The patch this nanobody covers lies on a type II toxin-antitoxin system toxin of the RelE/ParE family, from an unclassified Symploca. It spans a helical stretch near the start of the chain, another near the end, and an adjoining loop, mixing greasy side chains with charged ones.

The target: MQFSLKYAPSFQASLDKLSKSQRFKKNLSDKKALQEKVKEILKEIVEDPFFLNSSVSSEPEPLPKKLKLPSSLEFRKIRFKIGKGESGQVRIVYLVNRDEYKVHLLFIFNHEQYEKRPPDDYIKVLIQDTLEEE

The starting nanobody: DVQLVESGGGLVQPGGSLRLSCAASESLFSLYIMAWYRQGPGEQRELVAVISSRGVTNYADSVKGRFTISRDNAKNMVYLLMSNLRPEDTAVYYCNRDGDEPWGQGTQVTVSS

Backbone model:
């Protein structure tokens, strides 16, 4: 069963920001590699958003404290690397809705932007915004 | 590159109110999560309030019920209405996009008894 993709406004904005960052702005080879890798991930995620039989690294991501999700929703993170260094370590955070067969892409970032991930209050708002759109 | 310009800070008595403004030069402004941070003397910058592109908000416990974040996507503006101000609210206030670079110069809020 194939999943449908939903792009949060924040995902679109964060991908644009990452692509225009100093890390990728002047390195066209790595910028193209980023674009191609994201395409590959998005093709695979609709087939299996859990990446159970894949070389792509994905795992459940801890929720912010005091935030609870409906049992149909799971918060997850994908990890991949483009080129060298911490700024090449890229993450995608997303929600999977098992009941509606939807994947909500929330945010993409690298380790130069955030040591771990966006602050918990941002993550709460991203998730709440997605739930209210549903 | 994006520029963020904070304004509206000042000296105010405890219990008073201020409205901070942030002008953002960003063509994709309406897609970003926007936030207010503050940094008190000798302290780390801390998150105060967050607003999504569609207006969903969240607040730090220390300001909940007293501060209101809002945005005007047509004008690329973010606001922080601060009410019932306390000395502990004294800080430089920064608006920000995603909790990441760039940062503006901030606007000083001083609550003095």
């Amino acid at each position: 069963m194939q999943f449908s993709l939903k792009y949060a406004p924040s995902f679109q904005a964060s991908l644009d920001k990452l692509s225009k960052s100093q890390r990728f702005k002047k390195n066209l080879s790595d910028k193209k590699a980023l674009q191609e890798k994201v395409k590959e991930i998005l093709k695979e995620i609709v087939e299996d958003p859990f990446f159970l039989n894949s070389s792509v690294s994905s795992e459940p991501e801890p929720l912010p404290k005091k935030l609870k999700l409906p049992s149909s929703l799971e918060f997850r993170k994908i990890r991949f690397k483009i080129g060298k260094g911490e700024s090449g370590q890229v993450r995608i955070v997303y929600l999977v809705n098992r009941d509606e067969y939807k994947v909500h892409l929330l945010f993409i970032f690298n380790h130069e932007q955030y040591e771990k991930r966006p602050p918990d209050d941002y993550i709460k708002v991203l998730i709440q915004d997605t739930l209210e759109e549903e | 590159d994006v520029q963020l310009v904070e304004s509206g800070g000042g000296l105010v008595q405890p219990g008073g109110s201020l409205r901070l403004s942030c002008a953002a030069s960003e063509s994709l402004f309406s897609l970003y999560i926007m936030a207010w941070y503050r940094q008190g003397p000798g302290e780390q910058r801390e998150l105060v309030a967050v607003i999504s592109s569609r207006g969903v908000t969240n607040y730090a416990d220390s300001v909940k019920g007293r501060f209101t974040i809002s945005r005007d996507n047509a004008k690329n503006m973010v606001y922080l209405l601060m009410s019932n101000l306390r000395p502990e609210d004294t800080a430089v206030y920064y608006c920000n996009r995603d909790g990441d670079e760039p940062w503006g110069q901030g606007t000083q809020v001083t609550v003095s008894s």

Residues are numbered sequentially along each chain, with no antibody scheme. Every structure and change in binding here is a computational prediction, not an observation. Each variant is made from the best design so far, called the baseline, and compared with it.

## Position 56

What does Val56Ser do in CDR2, where the binder's valine rests against the target's Val125 and Asp129? It is expected to enhance affinity, and becomes the baseline. Serine still touches Val125, adds Gln128 and hydrogen-bonds to Asp129, although the binder's Arg54 loses its salt bridge to that aspartate. A hydroxyl probably suits this acidic neighbor better than a methyl does.

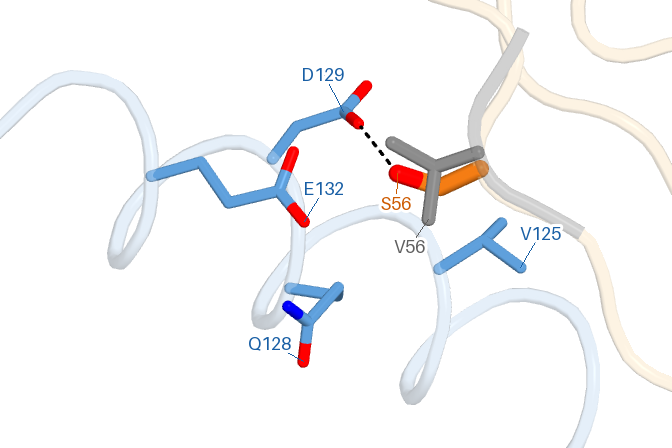
Val56Ser near Val125, Gln128 and Asp129, with the old side chain gray, the new one orange and target residues blue. Dashes in these pictures mark polar contacts in a single prediction; the text counts only contacts that most of the models share.

## Positions 54 and 98

Arg54 lies against the target's Asp129. In CDR3, Asp98 pairs with the target's Lys17, touches Phe107 and makes a backbone hydrogen bond to Tyr114. How does Arg54Tyr/Asp98Leu fare? Predicted affinity falls sharply, and no reliable binding arrangement emerges. Losing the Lys17 salt bridge may contribute, but the two mutations cannot be separated.

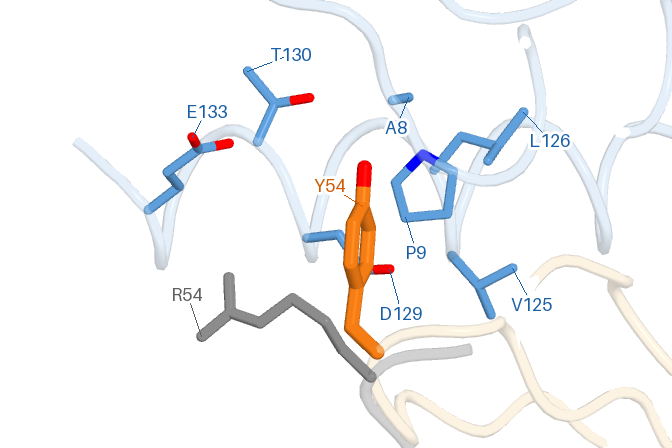
Arg54Tyr laid onto the earlier pose, near the target's Pro9, Asp129 and Glu133.

## Position 98

What about Asp98Tyr alone, replacing that same partner of Lys17? A large reduction in affinity is expected, again without a trustworthy pose. In this baseline, the ring apparently cannot make up for the aspartate's interactions.

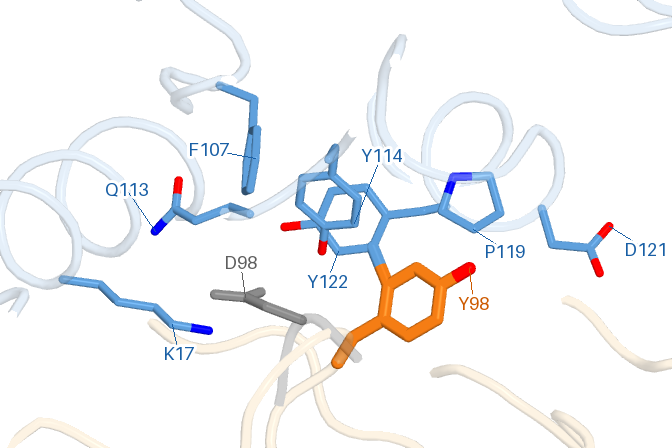
Asp98Tyr near the target's Lys17, Phe107, Tyr114 and Tyr122.

## Positions 53 and 99

Ser53 touches the target's Pro9, and Gly99's backbone hydrogen-bonds to the target's Tyr122. Where does Ser53Asn/Gly99Lys lead? It is expected to reduce affinity. Asn53 keeps the Pro9 contact, while Lys99 leans on Tyr114 and lacks the bond to Tyr122. That loss is a plausible cause, though asparagine may share responsibility.

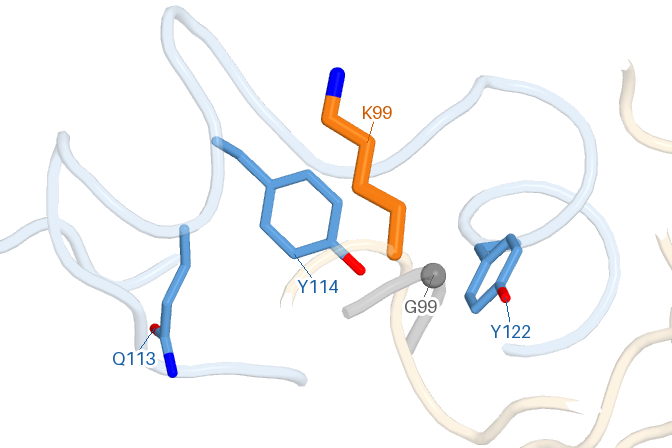
Gly99Lys beside the target's Gln113, Tyr114 and Tyr122.

## Positions 54 and 99

What happens with Arg54Leu/Gly99Pro, which replaces the arginine against Asp129 and the glycine bonded to Tyr122? The model expects enhanced affinity, so both mutations join the baseline. Leu54 touches Pro9 as well as Asp129, and Pro99 nestles against Tyr114, Pro119 and Tyr122. The binder's Arg97 now bonds to Tyr122 through its backbone and no longer sits near the like-charged Lys17. Better nonpolar packing and a stiffer CDR3 could both help.

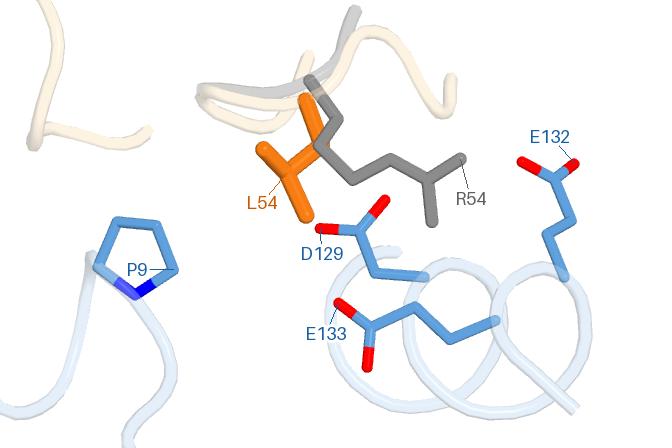
Arg54Leu near the target's Pro9, Asp129 and Glu133.

## Positions 58 and 99

Asn58 hydrogen-bonds to the target's Asp121, and Pro99 sits against Tyr114, Pro119 and Tyr122. What comes of Asn58Tyr/Pro99Met? Affinity is expected to drop steeply. Tyr58 touches Asp121 and Lys124 without the hydrogen bond, Met99 retains only Tyr114, and Arg97 loses its bond to Tyr122. Either mutation could be costly, since each gives up a specific fit.

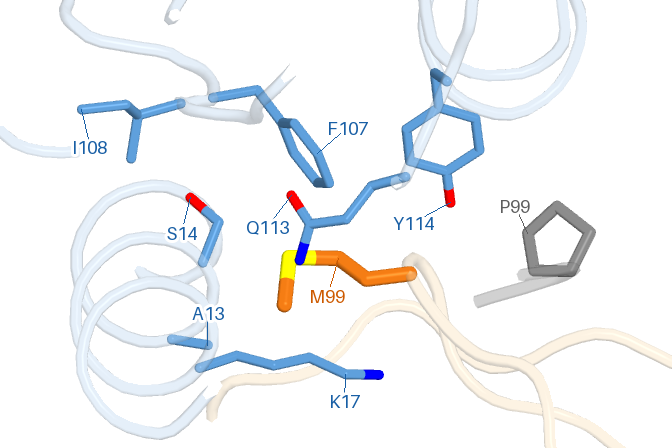
Pro99Met, with the old binder laid onto the new pose, near the target's Lys17, Phe107 and Tyr114.

## Position 97

Arg97 meets the target's Tyr122 through a backbone hydrogen bond, so does Arg97Tyr matter? It does, reducing expected affinity. The tyrosine only grazes Tyr122, and Pro99 also loses contact with that ring. The new side chain seems to shift the loop that holds both residues.

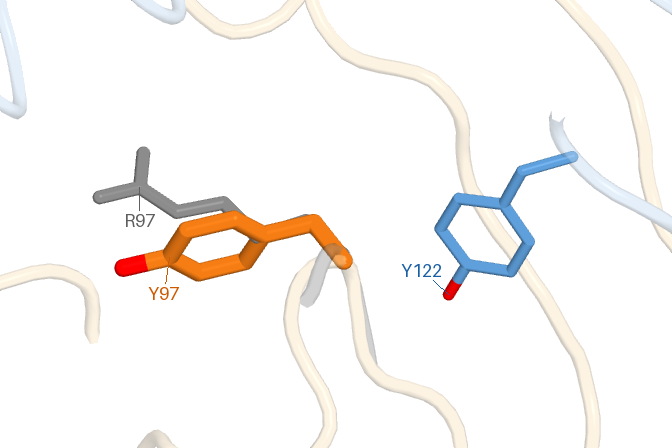
Arg97Tyr beside the target's Tyr122.

## Positions 56 and 98

Ser56 touches Val125 and Gln128 and bonds to Asp129, while Asp98 pairs with Lys17. How does the target receive Ser56Asp/Asp98Glu? The prediction is much lower affinity, with no convincing pose. Asp56 would face the negative charge of Asp129, a likely source of repulsion, though the longer Glu98 may also fit poorly.

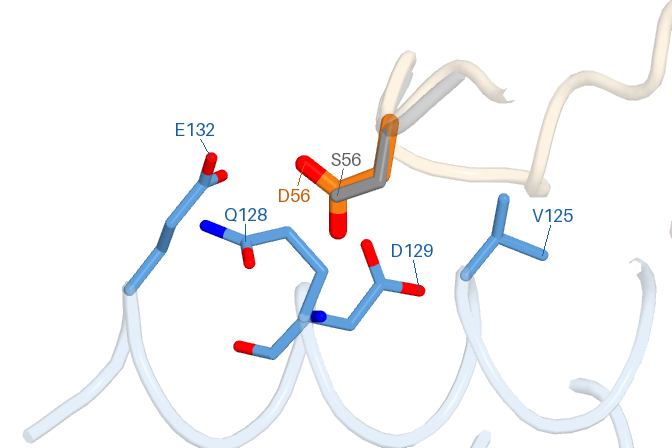
Ser56Asp laid onto the earlier pose, near the target's Val125, Gln128 and Asp129.

## Positions 33 and 54

In CDR1, Ile33 contacts the target's Tyr122 and Leu126, while Leu54 contacts Pro9 and Asp129. What is the effect of Ile33Thr/Leu54Met? Reduced affinity is expected. Thr33 reaches only Tyr122, and Met54 keeps leucine's partners while adding Glu133. Threonine's hydroxyl may be unwelcome in this greasy spot, but methionine's share is unknown.

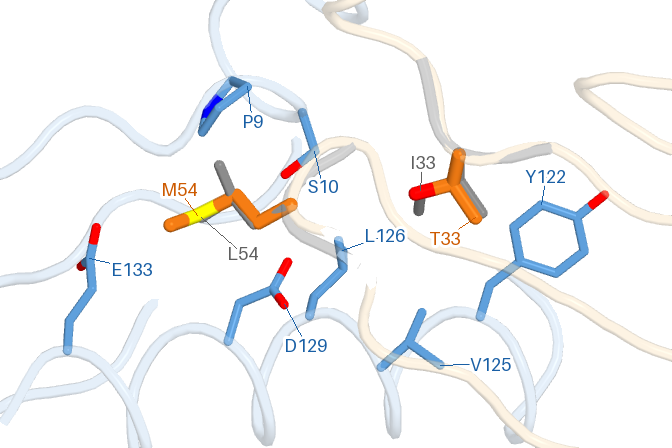
Ile33Thr/Leu54Met near the target's Pro9, Tyr122, Leu126, Asp129 and Glu133.

## Positions 57 and 58

Thr57 just brushes the target's Val125, and Asn58 bonds to Asp121. What does Thr57Leu/Asn58Lys bring? It is expected to reduce affinity. Leu57 stays at the fringe, while Lys58 touches Asp121 without a hydrogen bond and lands close to the target's Lys124. The lost bond and the neighboring positive charges probably count against it.

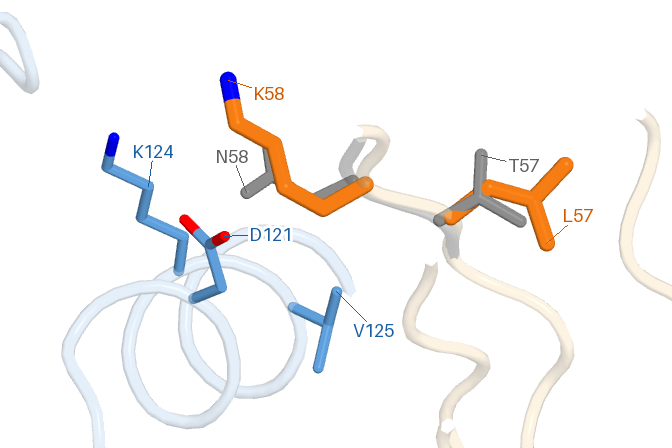
Thr57Leu/Asn58Lys near the target's Asp121, Lys124 and Val125.

## Position 53

Ser53 now makes only glancing contact with the target's Pro9. What if it changes, as in Ser53Ile? Expected affinity plunges, and the model cannot place the binder with confidence. So light a contact does not explain this, although a branched side chain might crowd the site or distort CDR2.

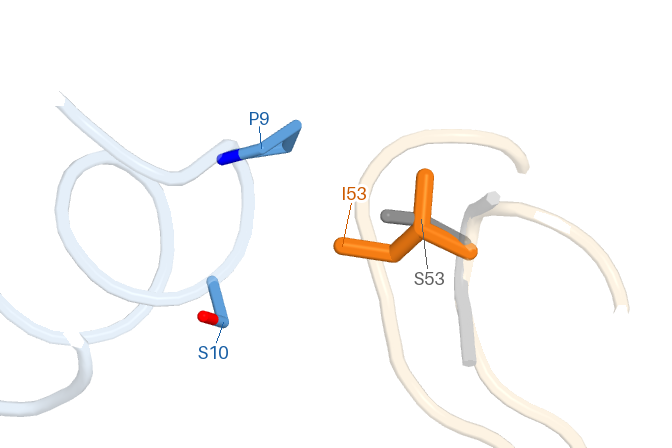
Ser53Ile beside the target's Pro9 and Ser10.

## Positions 33 and 98

With Ile33 against Tyr122 and Leu126, and Asp98 paired with Lys17, how does Ile33Val/Asp98Tyr turn out? The pair is expected to enhance affinity and becomes the baseline. Val33 keeps Tyr122, and Tyr98 lies against Pro119, Asp121 and Tyr122. The binder's Ala35, Tyr37 and Val50 all lose contact with Tyr122.

Asp98Tyr alone was predicted to be very damaging earlier, so context matters. The smaller Val33 may make room for the ring, or Pro99 may position it, but no variant isolates either effect.

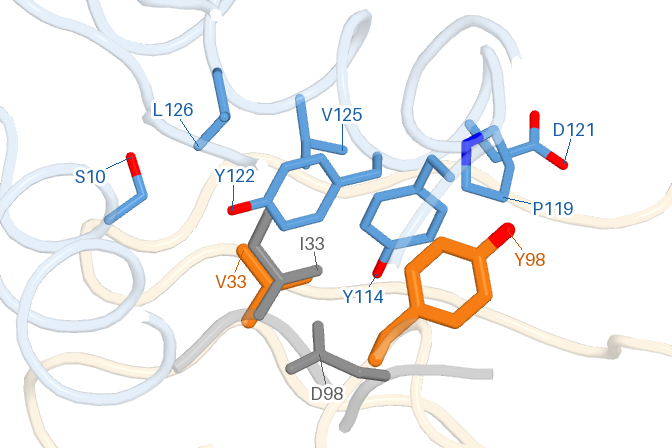
Ile33Val/Asp98Tyr near the target's Pro119, Asp121, Tyr122 and Leu126.

## Position 99

Pro99 still rests on the target's Tyr114, Pro119 and Tyr122. What does Pro99Tyr do there? It is expected to reduce affinity greatly, leaving no dependable pose. Tyrosine may be too bulky for the space, and it removes proline's restraint on the backbone.

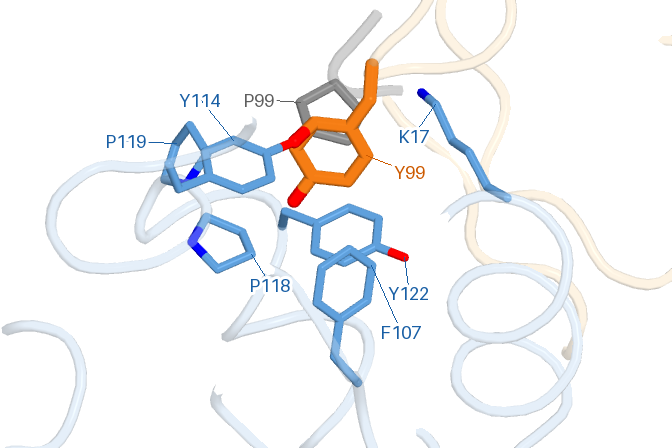
Pro99Tyr near the target's Tyr114, Pro119 and Tyr122.

## Positions 54 and 99 again

Leu54 touches Pro9 and Asp129, and Pro99 holds the same contacts as before. What follows from restoring the original residues with Leu54Arg/Pro99Gly? A steep decline in affinity is predicted. Arg54 forms a salt bridge with the target's Glu133 but loses Pro9, and Gly99 merely skims Lys17 and Tyr114. The charge pair apparently cannot replace the lost packing.

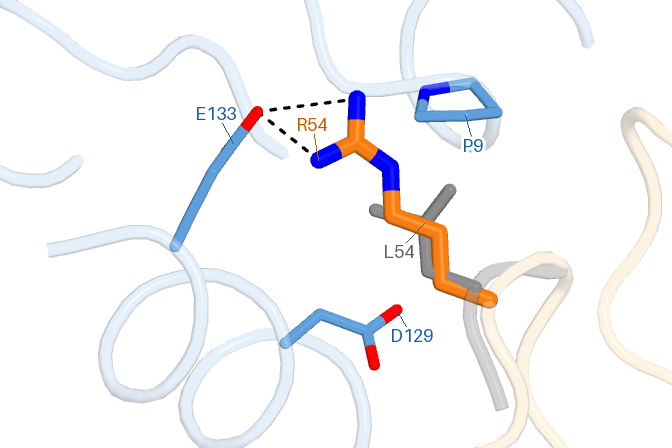
Leu54Arg near the target's Pro9, Asp129 and Glu133.

## Positions 33 and 57

Val33 sits on the target's Tyr122, while Thr57 lightly touches Val125 and Gln128. How does Val33Glu/Thr57Gln compare? Expected affinity is far lower, and no credible pose is found. Burying a charge among nonpolar side chains is the likelier problem, though Gln57 is not tested alone.

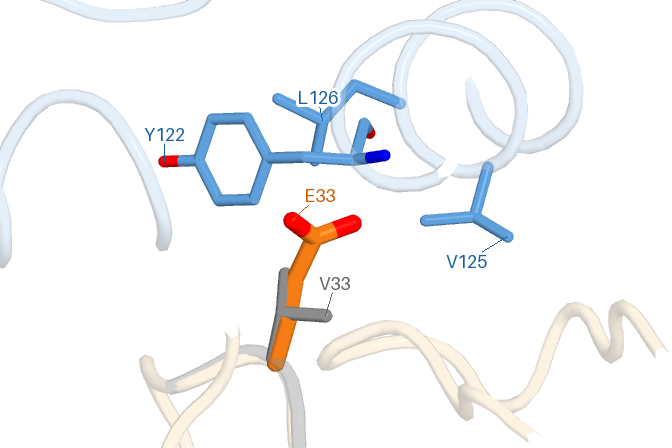
Val33Glu laid onto the earlier pose, near the target's Tyr122, Val125 and Leu126.

## What this target wants

The best design carries Ile33Val/Arg54Leu/Val56Ser/Asp98Tyr/Gly99Pro. It has a confidently modelled interface and is expected to bind far more tightly than the starting nanobody.

Its sequence: DVQLVESGGGLVQPGGSLRLSCAASESLFSLYVMAWYRQGPGEQRELVAVISSLGSTNYADSVKGRFTISRDNAKNMVYLLMSNLRPEDTAVYYCNRYPDEPWGQGTQVTVSS

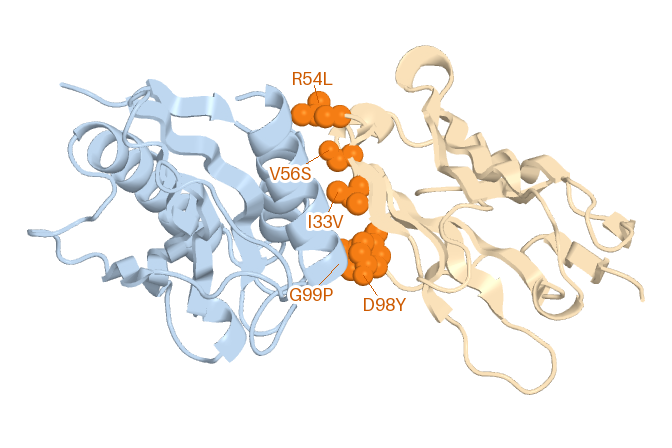
The final complex, with the target pale blue, the binder pale orange and the side chains that differ from the start as orange spheres.

The predictions favor close nonpolar packing around the target's Tyr114, Pro119 and Tyr122. On the binder, that means proline at 99 and a compact hydrophobic residue at 33, with tyrosine at 98 favored only alongside Val33 and Pro99. Arg97 is worth keeping, perhaps for the shape of the loop.

In CDR2, they favor leucine at 54 against Pro9, a small serine at 53, and neutral hydrogen-bonding side chains facing the target's acids: Ser52 and Ser56 for Asp129, and Asn58 for Asp121. The binder's Asp100 supplies a salt bridge to Lys17.

They disfavor isoleucine at 53 and tyrosine at 97 or 99. On the less direct evidence of paired mutations, they also argue against other replacements for Pro99, polar or charged residues at 33, a negative charge at 56 beside Asp129, and a positive charge at 58 beside Lys124.